# Fitting a nanobody to a DUF1398 family protein from Actinospica

This site on a DUF1398 family protein from Actinospica asks a binder to cover nonpolar surface while accommodating charges of both signs. Phenylalanines and prolines lie among arginines, lysines and acidic residues, spread over helices, strands and loops. Burying the former is generally favorable, but burying the latter without a partner carries a cost.

Target sequence: MTAHELVAAAQQRGFAARPKVEGFPYLAEALRAAGVLRHEFLVPTATSLYTTTAGSAVLPSGRPVVTEPADVPAWNRSALLTAIEADKQGGEFPDFVAACWNAGVTRWIIDTAERTCTYVGGTEDDRYVENYPAVELP

Starting nanobody: QVQLQESGGGLVQAGGSLRLSCVASGRSISDYYMVWFRQAPGKERKFVAAIFFSLTYYAESVKGRFTISRDNAKNTVHLQMNSLKPEDTAVYYCHSETERRWRDYWGKGTQVTVSS

Modelled complex:
């Protein structure tokens, strides 16, 4: 099984297992259980890199935010926290990606073992770590 | 507010066909995974098919018989179901989600009943 097939199969299981609300931890656990170690989302291009026990896979994951050369915006933790809260309240994903970019986020990294999502920006000091709960797949 | 409305279910004999539709409002489907699930009485919801950009995914039990498609201009996802079997009997749900944040939107479902 190739890496992108492993990811696709895990996504299908995660989609099937998710409750109607707060389903992200269930998708993340399905990915972990299938052997996905890390998911990195590159904000300007809206692309995903999955690191798995079967190798790595790149998936297109949305419409690019950046289509012309641009500097990374200044890190703005308050704007990032606002974007995260809006997303939790049912905001649209493309708006979340754009808000992250405008807050200075270049990528976020989901570690399935630690159950963290780490937002990073243009410098080493630009970091914010969010945790998500452990769940059991049905 | 995001709303999903399924239609096209009904009673059909084995071997027949149905075409389900899911019309979305409050959200552009072109930016999201759009997913069909089904739930038979007393059972868990099961994945049927998904579409994201040009990528399509199918449960093994429906490959070759079901086709998912979308019409972005009408903000609508379709599920063409051919060669229907009694085990396809279920409520079919349309679902919209992202990889990252998990504010999921579900339709109310449409009943598909396949008689022998």
């Amino acid at each position: 099984m190739t890496a992108h097939e492993l990811v696709a199969a895990a996504q299908q299981r995660g989609f099937a297992a998710r409750p109607k609300v707060e389903g992200f931890p269930y998708l993340a656990e399905a990915l972990r259980a299938a052997g996905v170690l890390r998911h990195e989302f590159l904000v300007p291009t809206a692309t995903s890199l999955y690191t798995t026990t079967a190798g790595s896979a790149v998936l297109p994951s949305g419409r690019p935010v950046v289509t012309e050369p641009a500097d990374v915006p200044a890190w703005n933790r308050s704007a990032l926290l606002t974007a995260i809260e809006a997303d939790k309240q049912g905001g649209e994903f493309p708006d979340f990606v754009a808000a992250c970019w405008n807050a200075g986020v270049t990528r976020w990294i989901i570690d399935t073992a630690e159950r963290t999502c780490t937002y990073v920006g243009g410098t080493e000091d630009d970091r914010y770590v969010e945790n998500y709960p452990a769940v059991e797949l049905p | 507010q995001v709303q999903l409305q399924e239609s096209g279910g009904g009673l059909v004999q084995a071997g027949g066909s149905l075409r389900l539709s899911c019309v979305a409002s409050g959200r552009s489907i072109s930016d999201y995974y759009m997913v069909w699930f089904r739930q038979a009485p007393g059972k868990e919801r099961k994945f049927v098919a998904a579409i994201f950009f040009s990528l399509t995914y199918y449960a093994e039990s429906v490959k070759g018989r079901f086709t998912i498609s979308r019409d972005n201009a009408k903000n609508t996802v379709h599920l063409q179901m051919n060669s229907l079997k009694p085990e396809d009997t279920a409520v079919y749900y349309c679902h919209s989600e992202t990889e990252r944040r998990w504010r999921d939107y579900w339709g109310k479902g449409t009943q598909v009943t396949v008689s022998s």

Every structure and binding outcome here is a computational prediction, and none comes from an assay. Residues are numbered sequentially along each chain, without an antibody numbering scheme. Each trial mutates the template, meaning the best design so far, and is compared with it.

## 1. Asp31→Lys/Tyr32→Ile

Predicted affinity falls with Asp31→Lys/Tyr32→Ile in CDR1. In the template, Asp31 forms a salt bridge with target Arg63, while Tyr32 hydrogen-bonds to target Glu92 and the Phe93 backbone and rests against Phe93 and Pro94. The variant cannot be placed reliably, so its contacts are unknown. Lysine could be repelled by Arg63, and an isoleucine side chain cannot hydrogen-bond, but the trial does not separate these effects. Neither mutation is kept.

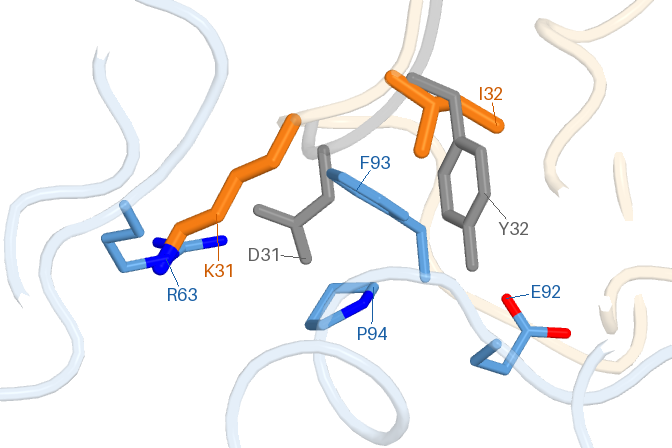
Asp31→Lys/Tyr32→Ile is laid onto the template's pose near target Arg63, Glu92, Phe93 and Pro94, with old side chains gray, new ones orange and target residues blue. Each close-up shows one of several predicted models, with close polar atoms joined by dashes; the description keeps to bonds found in a majority of the models.

## 2. Ser30→Glu/Tyr57→Trp

Ser30→Glu/Tyr57→Trp comes out far ahead in the prediction. In CDR1, Glu30 replaces serine's hydrogen bond to target Arg63 with a salt bridge and packing. In CDR2, Trp57 retains tyrosine's contacts with target Ala8 and Gln12, extends to Gln11 and Phe15, and hydrogen-bonds to the Ala8 backbone. Framework Glu44 also gains a salt bridge with target Lys20. Charge pairing and broader coverage of the helix are both plausible contributors, and the pair enters the template together.

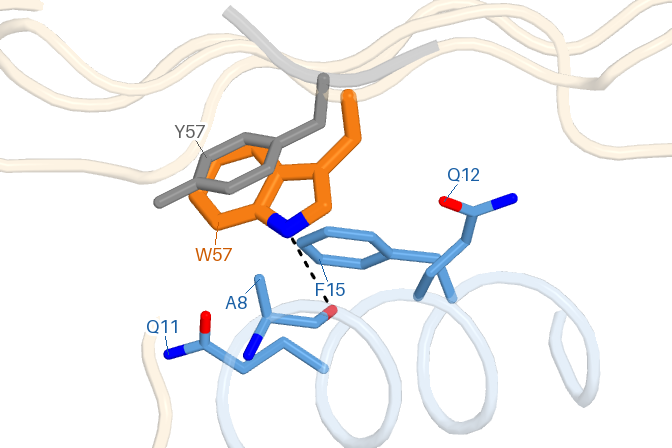
Tyr57→Trp is shown beside target Ala8, Gln11, Gln12 and Phe15.

## 3. Arg27→Gly

Arg27→Gly in CDR1 is predicted to impair binding severely. Arginine lies against target Glu92 and forms a salt bridge with it, whereas the glycine variant has no dependable modelled position. Losing the charge pair is a likely cause, perhaps compounded by a looser loop. Arg27 stays.

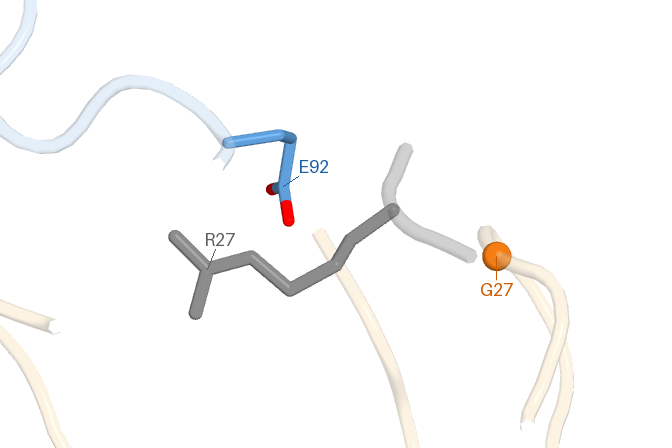
Arg27→Gly is shown with target Glu92.

## 4. Ala50→Gly

With Ala50→Gly in CDR2, the modelled interface deteriorates sharply. Alanine's methyl group sits against target Phe15, and without it the complex is no longer predicted with confidence. The methyl may complete the packing around that ring, or glycine may destabilize the local backbone. The template retains alanine.

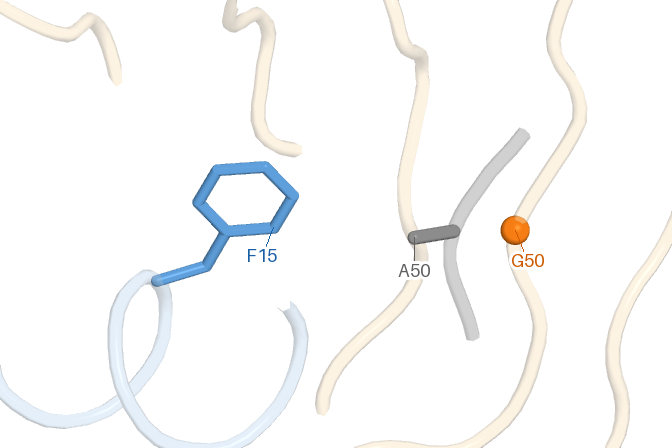
Ala50→Gly is shown next to target Phe15.

## 5. Leu55→Arg

Predicted affinity rises with Leu55→Arg in CDR2. Leucine contacts target Leu59, and arginine preserves that contact while adding a hydrogen bond to target Gln11. Its hydrocarbon stem appears to stand in for leucine, leaving the polar tip free to reach the neighboring amide. Arg55 is carried forward.

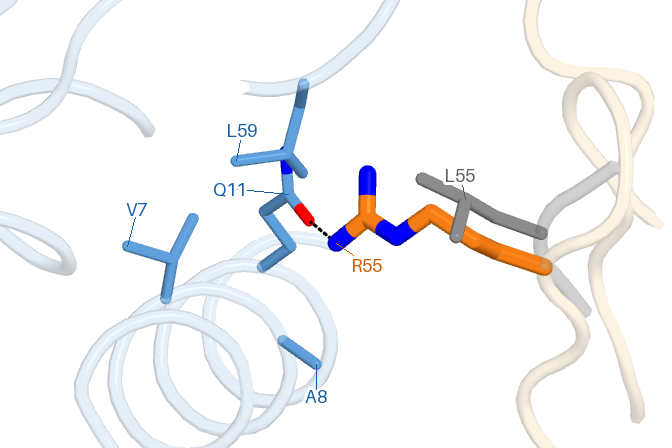
Leu55→Arg is shown among target Val7, Ala8, Gln11 and Leu59.

## 6. His95→Phe

His95→Phe, at the base of CDR3, leaves predicted affinity about level. Histidine only grazes target Arg18, while phenylalanine lies more fully against it. An aromatic ring can be a good neighbor for arginine, but the closer contact brings no evident net benefit here. His95 remains.

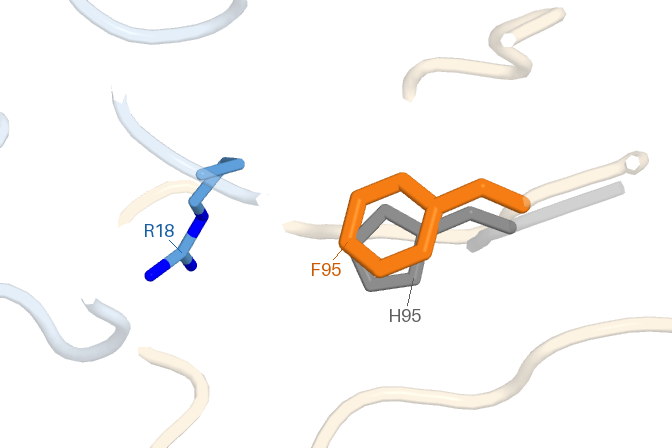
His95→Phe is shown beside target Arg18.

## 7. Tyr105→Ala

The prediction hardly moves with Tyr105→Ala in CDR3. In the template, tyrosine merely brushes target Gly90 and Glu92, and alanine makes no lasting contact. Despite some shifts elsewhere, the ring seems to contribute little. The template is unchanged.

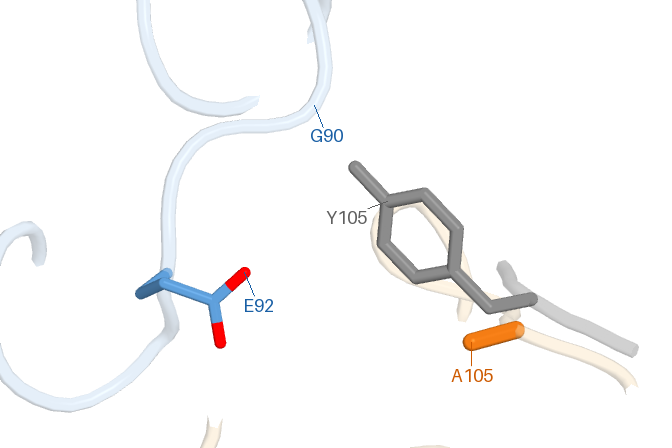
Tyr105→Ala is shown near target Gly90 and Glu92.

## 8. Arg27→Leu/Phe53→Tyr

Arg27→Leu/Phe53→Tyr comes out far behind in the prediction. Leu27 loses the salt bridge to target Glu92 and scarcely reaches that residue. In CDR2, Tyr53 keeps phenylalanine's contacts with target Pro60 and Gly62 and adds a hydrogen bond to the Gly62 backbone. Given trial 3, losing arginine is the likelier cause, although tyrosine's own effect is not isolated. Both mutations are dropped.

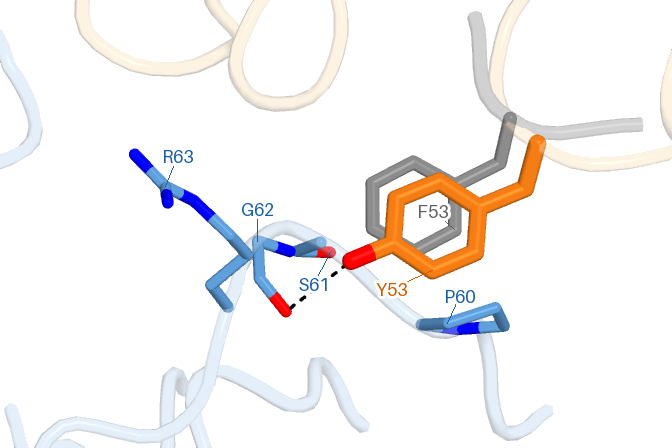
Phe53→Tyr is shown along target Pro60, Ser61, Gly62 and Arg63.

## 9. Arg100→Ile

Predicted affinity falls steeply with Arg100→Ile in CDR3. Arginine lies against target Phe93, Phe96 and Trp108, forms salt bridges with Asp87 and Glu130, and hydrogen-bonds to Tyr119. Isoleucine packs against target His39, Phe41, Phe93 and Trp108 but makes none of those polar interactions. Binder Arg101 picks up a salt bridge to Asp87, evidently without making up the loss. This aromatic pocket seems to need a positive charge as well as packing, and Arg100 stays.

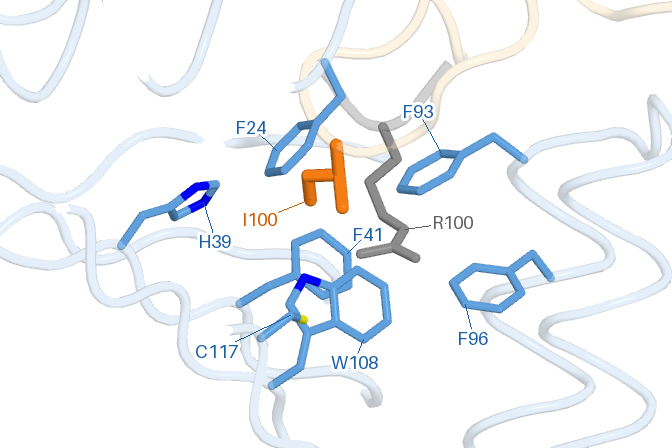
Arg100→Ile is shown with target residues including His39, Phe41, Phe93, Phe96 and Trp108.

## 10. Asp104→Gly

Asp104→Gly in CDR3 is predicted to improve binding. Aspartate pairs with target Arg18 in the starting design but has no persistent contact in the current template, and glycine has none either. Elsewhere, binder His95 gains a hydrogen bond to target Arg18, and binder Arg101 gains a salt bridge to target Asp87 and a hydrogen bond to its backbone. Framework contacts with target Lys20 and Gln12 are lost. Glycine may let the loop settle differently, an indirect effect that remains an inference. Gly104 joins the template.

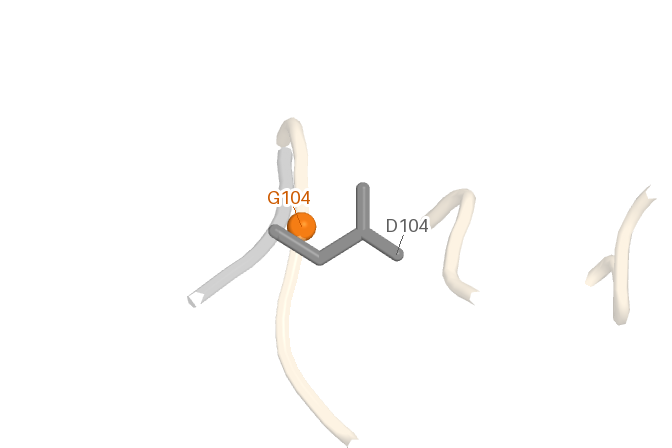
Asp104→Gly is shown with no target residue close enough to be drawn.

## 11. Phe53→Asn

The modelled interface deteriorates with Phe53→Asn. Phenylalanine covers target Pro60, Ser61 and Gly62, whereas asparagine offers a hydrogen bond to the Pro60 backbone in place of that packing. Binder Arg101 also loses its bonds to target Asp87. Nonpolar coverage appears to be worth more here than a backbone hydrogen bond, and the mutation is not kept.

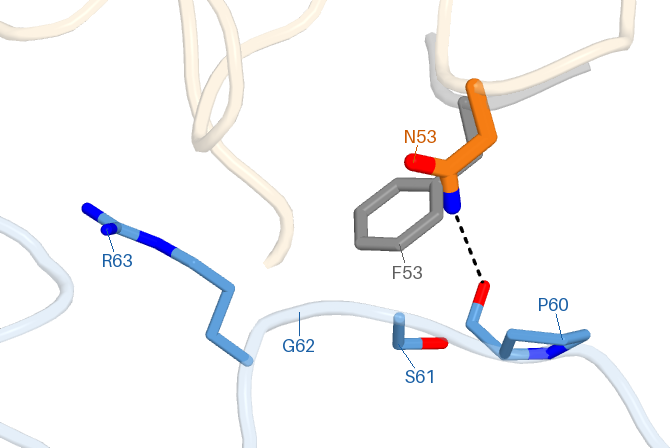
Phe53→Asn is shown beside target Pro60, Ser61, Gly62 and Arg63.

## 12. Tyr32→Asp

Tyr32→Asp comes out roughly even in the prediction. Tyrosine's hydrogen bonds and packing at target Glu92, Phe93 and Pro94 disappear, and aspartate finds no stable partner. Binder Arg27 exchanges its Glu92 salt bridge for a hydrogen bond to the target Gly91 backbone, while the backbone of binder Ser28 bonds to Glu92. This rearrangement may compensate, and it suggests that Arg27 has value beyond its salt bridge. The template keeps Tyr32.

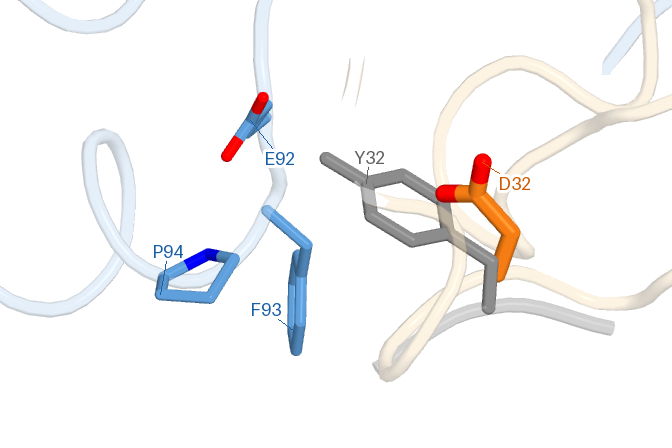
Tyr32→Asp is shown with target Glu92, Phe93 and Pro94.

## 13. Asp31→Glu

Asp31→Glu is predicted to impair binding. Glutamate preserves the salt bridge to target Arg63 and the contact with Pro94, and adds packing and a backbone hydrogen bond at Arg63. These local contacts do not explain the result. Losses elsewhere, including the hydrogen bond from binder His95 to target Arg18, may mean that the longer side chain shifts the nanobody. Asp31 is retained.

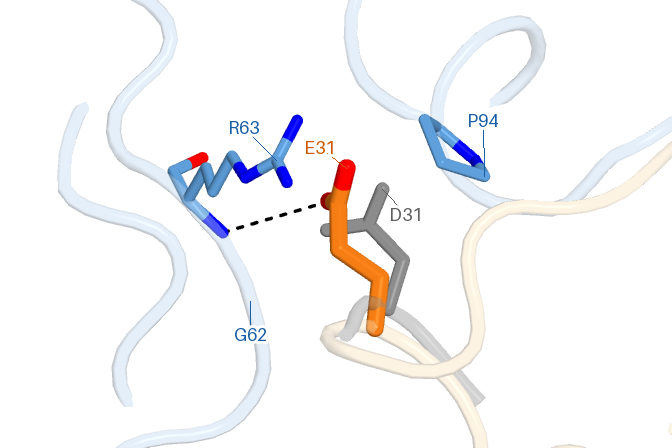
Asp31→Glu is shown near target Gly62, Arg63 and Pro94.

## 14. Phe53→Ile/Glu97→Leu

The modelled interface improves with Phe53→Ile/Glu97→Leu. Ile53 still covers target Pro60 and Ser61, though no longer Gly62. In CDR3, Leu97 gives up glutamate's salt bridge to target Arg18 and only skims that residue. Meanwhile binder His95 packs against Arg18, and framework Glu44 and Phe47 recover their contacts with target Lys20 and Gln12, respectively. Better overall seating may outweigh the lost charge pair, but neither mutation can be credited alone. Both are carried forward.

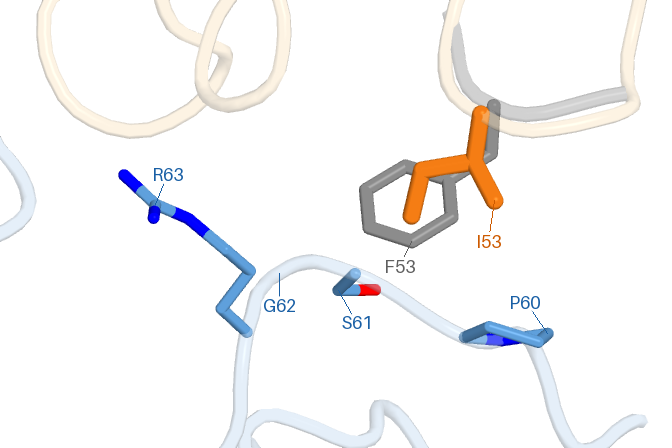
Phe53→Ile is shown along target Pro60, Ser61, Gly62 and Arg63.

## 15. Leu97→Tyr

With Leu97→Tyr, predicted affinity falls sharply. Where leucine only skims target Arg18, tyrosine lies against both Arg18 and Phe15. However, binder Val35 loses contact with Phe15, binder Phe37 with Arg18, and binder Tyr32 with target Phe93. The bulky ring may make its own contacts by pushing others apart. Leu97 stays.

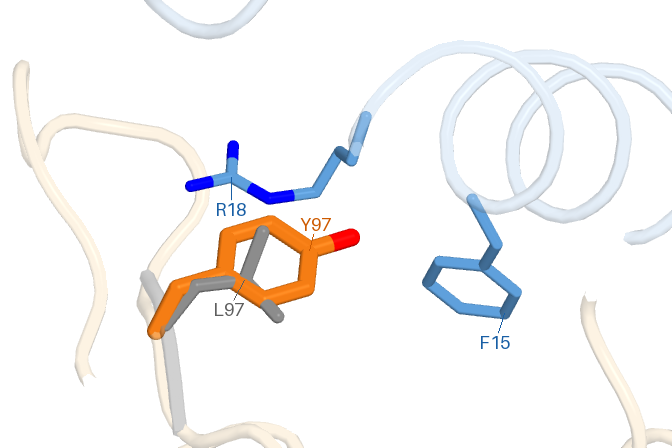
Leu97→Tyr is shown beside target Phe15 and Arg18.

## 16. Tyr33→Phe

Tyr33→Phe in CDR1 makes little difference to predicted binding. The ring remains against target Phe15, while the hydrogen bond to target Gln11 goes with the hydroxyl. That bond appears dispensable, perhaps because it only repays the cost of displacing water. The template keeps tyrosine.

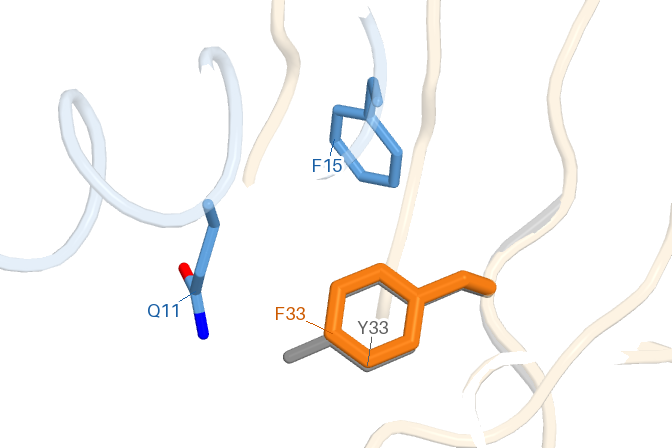
Tyr33→Phe is shown with target Gln11 and Phe15.

## 17. Asp31→Tyr

Predicted affinity holds about steady with Asp31→Tyr. The salt bridge to target Arg63 and the contact with Pro94 give way to packing against target Gly62 and Arg63, and binder Glu30 no longer rests on Arg63. Ring packing may offset the lost charge pair, so a negative charge does not seem essential here. The mutation is not adopted.

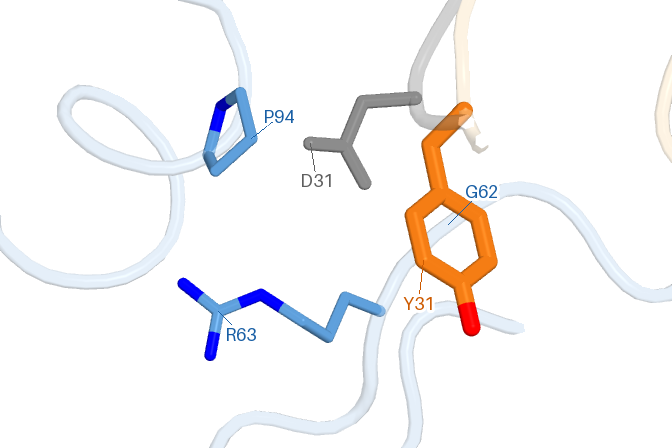
Asp31→Tyr is shown near target Gly62, Arg63 and Pro94.

## What this target wants from a binder

The best design is the template from trial 14, which comes out far ahead of the start in the prediction. It carries Ser30→Glu/Phe53→Ile/Leu55→Arg/Tyr57→Trp/Glu97→Leu/Asp104→Gly.

Final nanobody: QVQLQESGGGLVQAGGSLRLSCVASGRSIEDYYMVWFRQAPGKERKFVAAIFISRTWYAESVKGRFTISRDNAKNTVHLQMNSLKPEDTAVYYCHSLTERRWRGYWGKGTQVTVSS

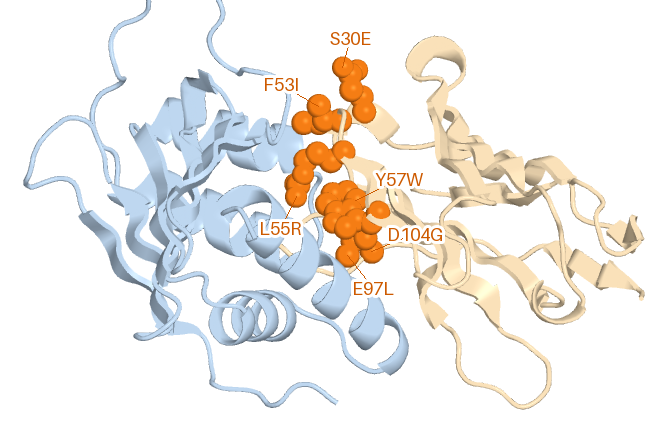
The whole final complex shows the target in pale blue and the binder in pale orange, with side chains that differ from the start as orange spheres.

The predictions favor close nonpolar packing around target Phe15, supplied by binder Tyr33, Val35, Phe47, Ala50, Trp57 and Trp102. They also favor arginine where packing and polar partners occur together: at binder position 100 in the aromatic pocket near target Asp87, at 27 beside target Glu92, and at 55 between target Leu59 and Gln11. Binder position 53 appears to suit a nonpolar side chain against target Pro60, and position 104 suits glycine. Glu30 with Trp57, and Ile53 with Leu97, are supported only as pairs.

The predictions argue against glycine at binder positions 27 and 50, isoleucine in place of Arg100, asparagine at 53 and a ring as large as tyrosine at 97. Position 31 accepts aspartate or tyrosine but fares worse with glutamate, while positions 32, 33, 95 and 105 tolerate the mutations tried there singly. An added local contact is not enough to raise predicted affinity, so each mutation is best judged by how the whole nanobody sits afterward.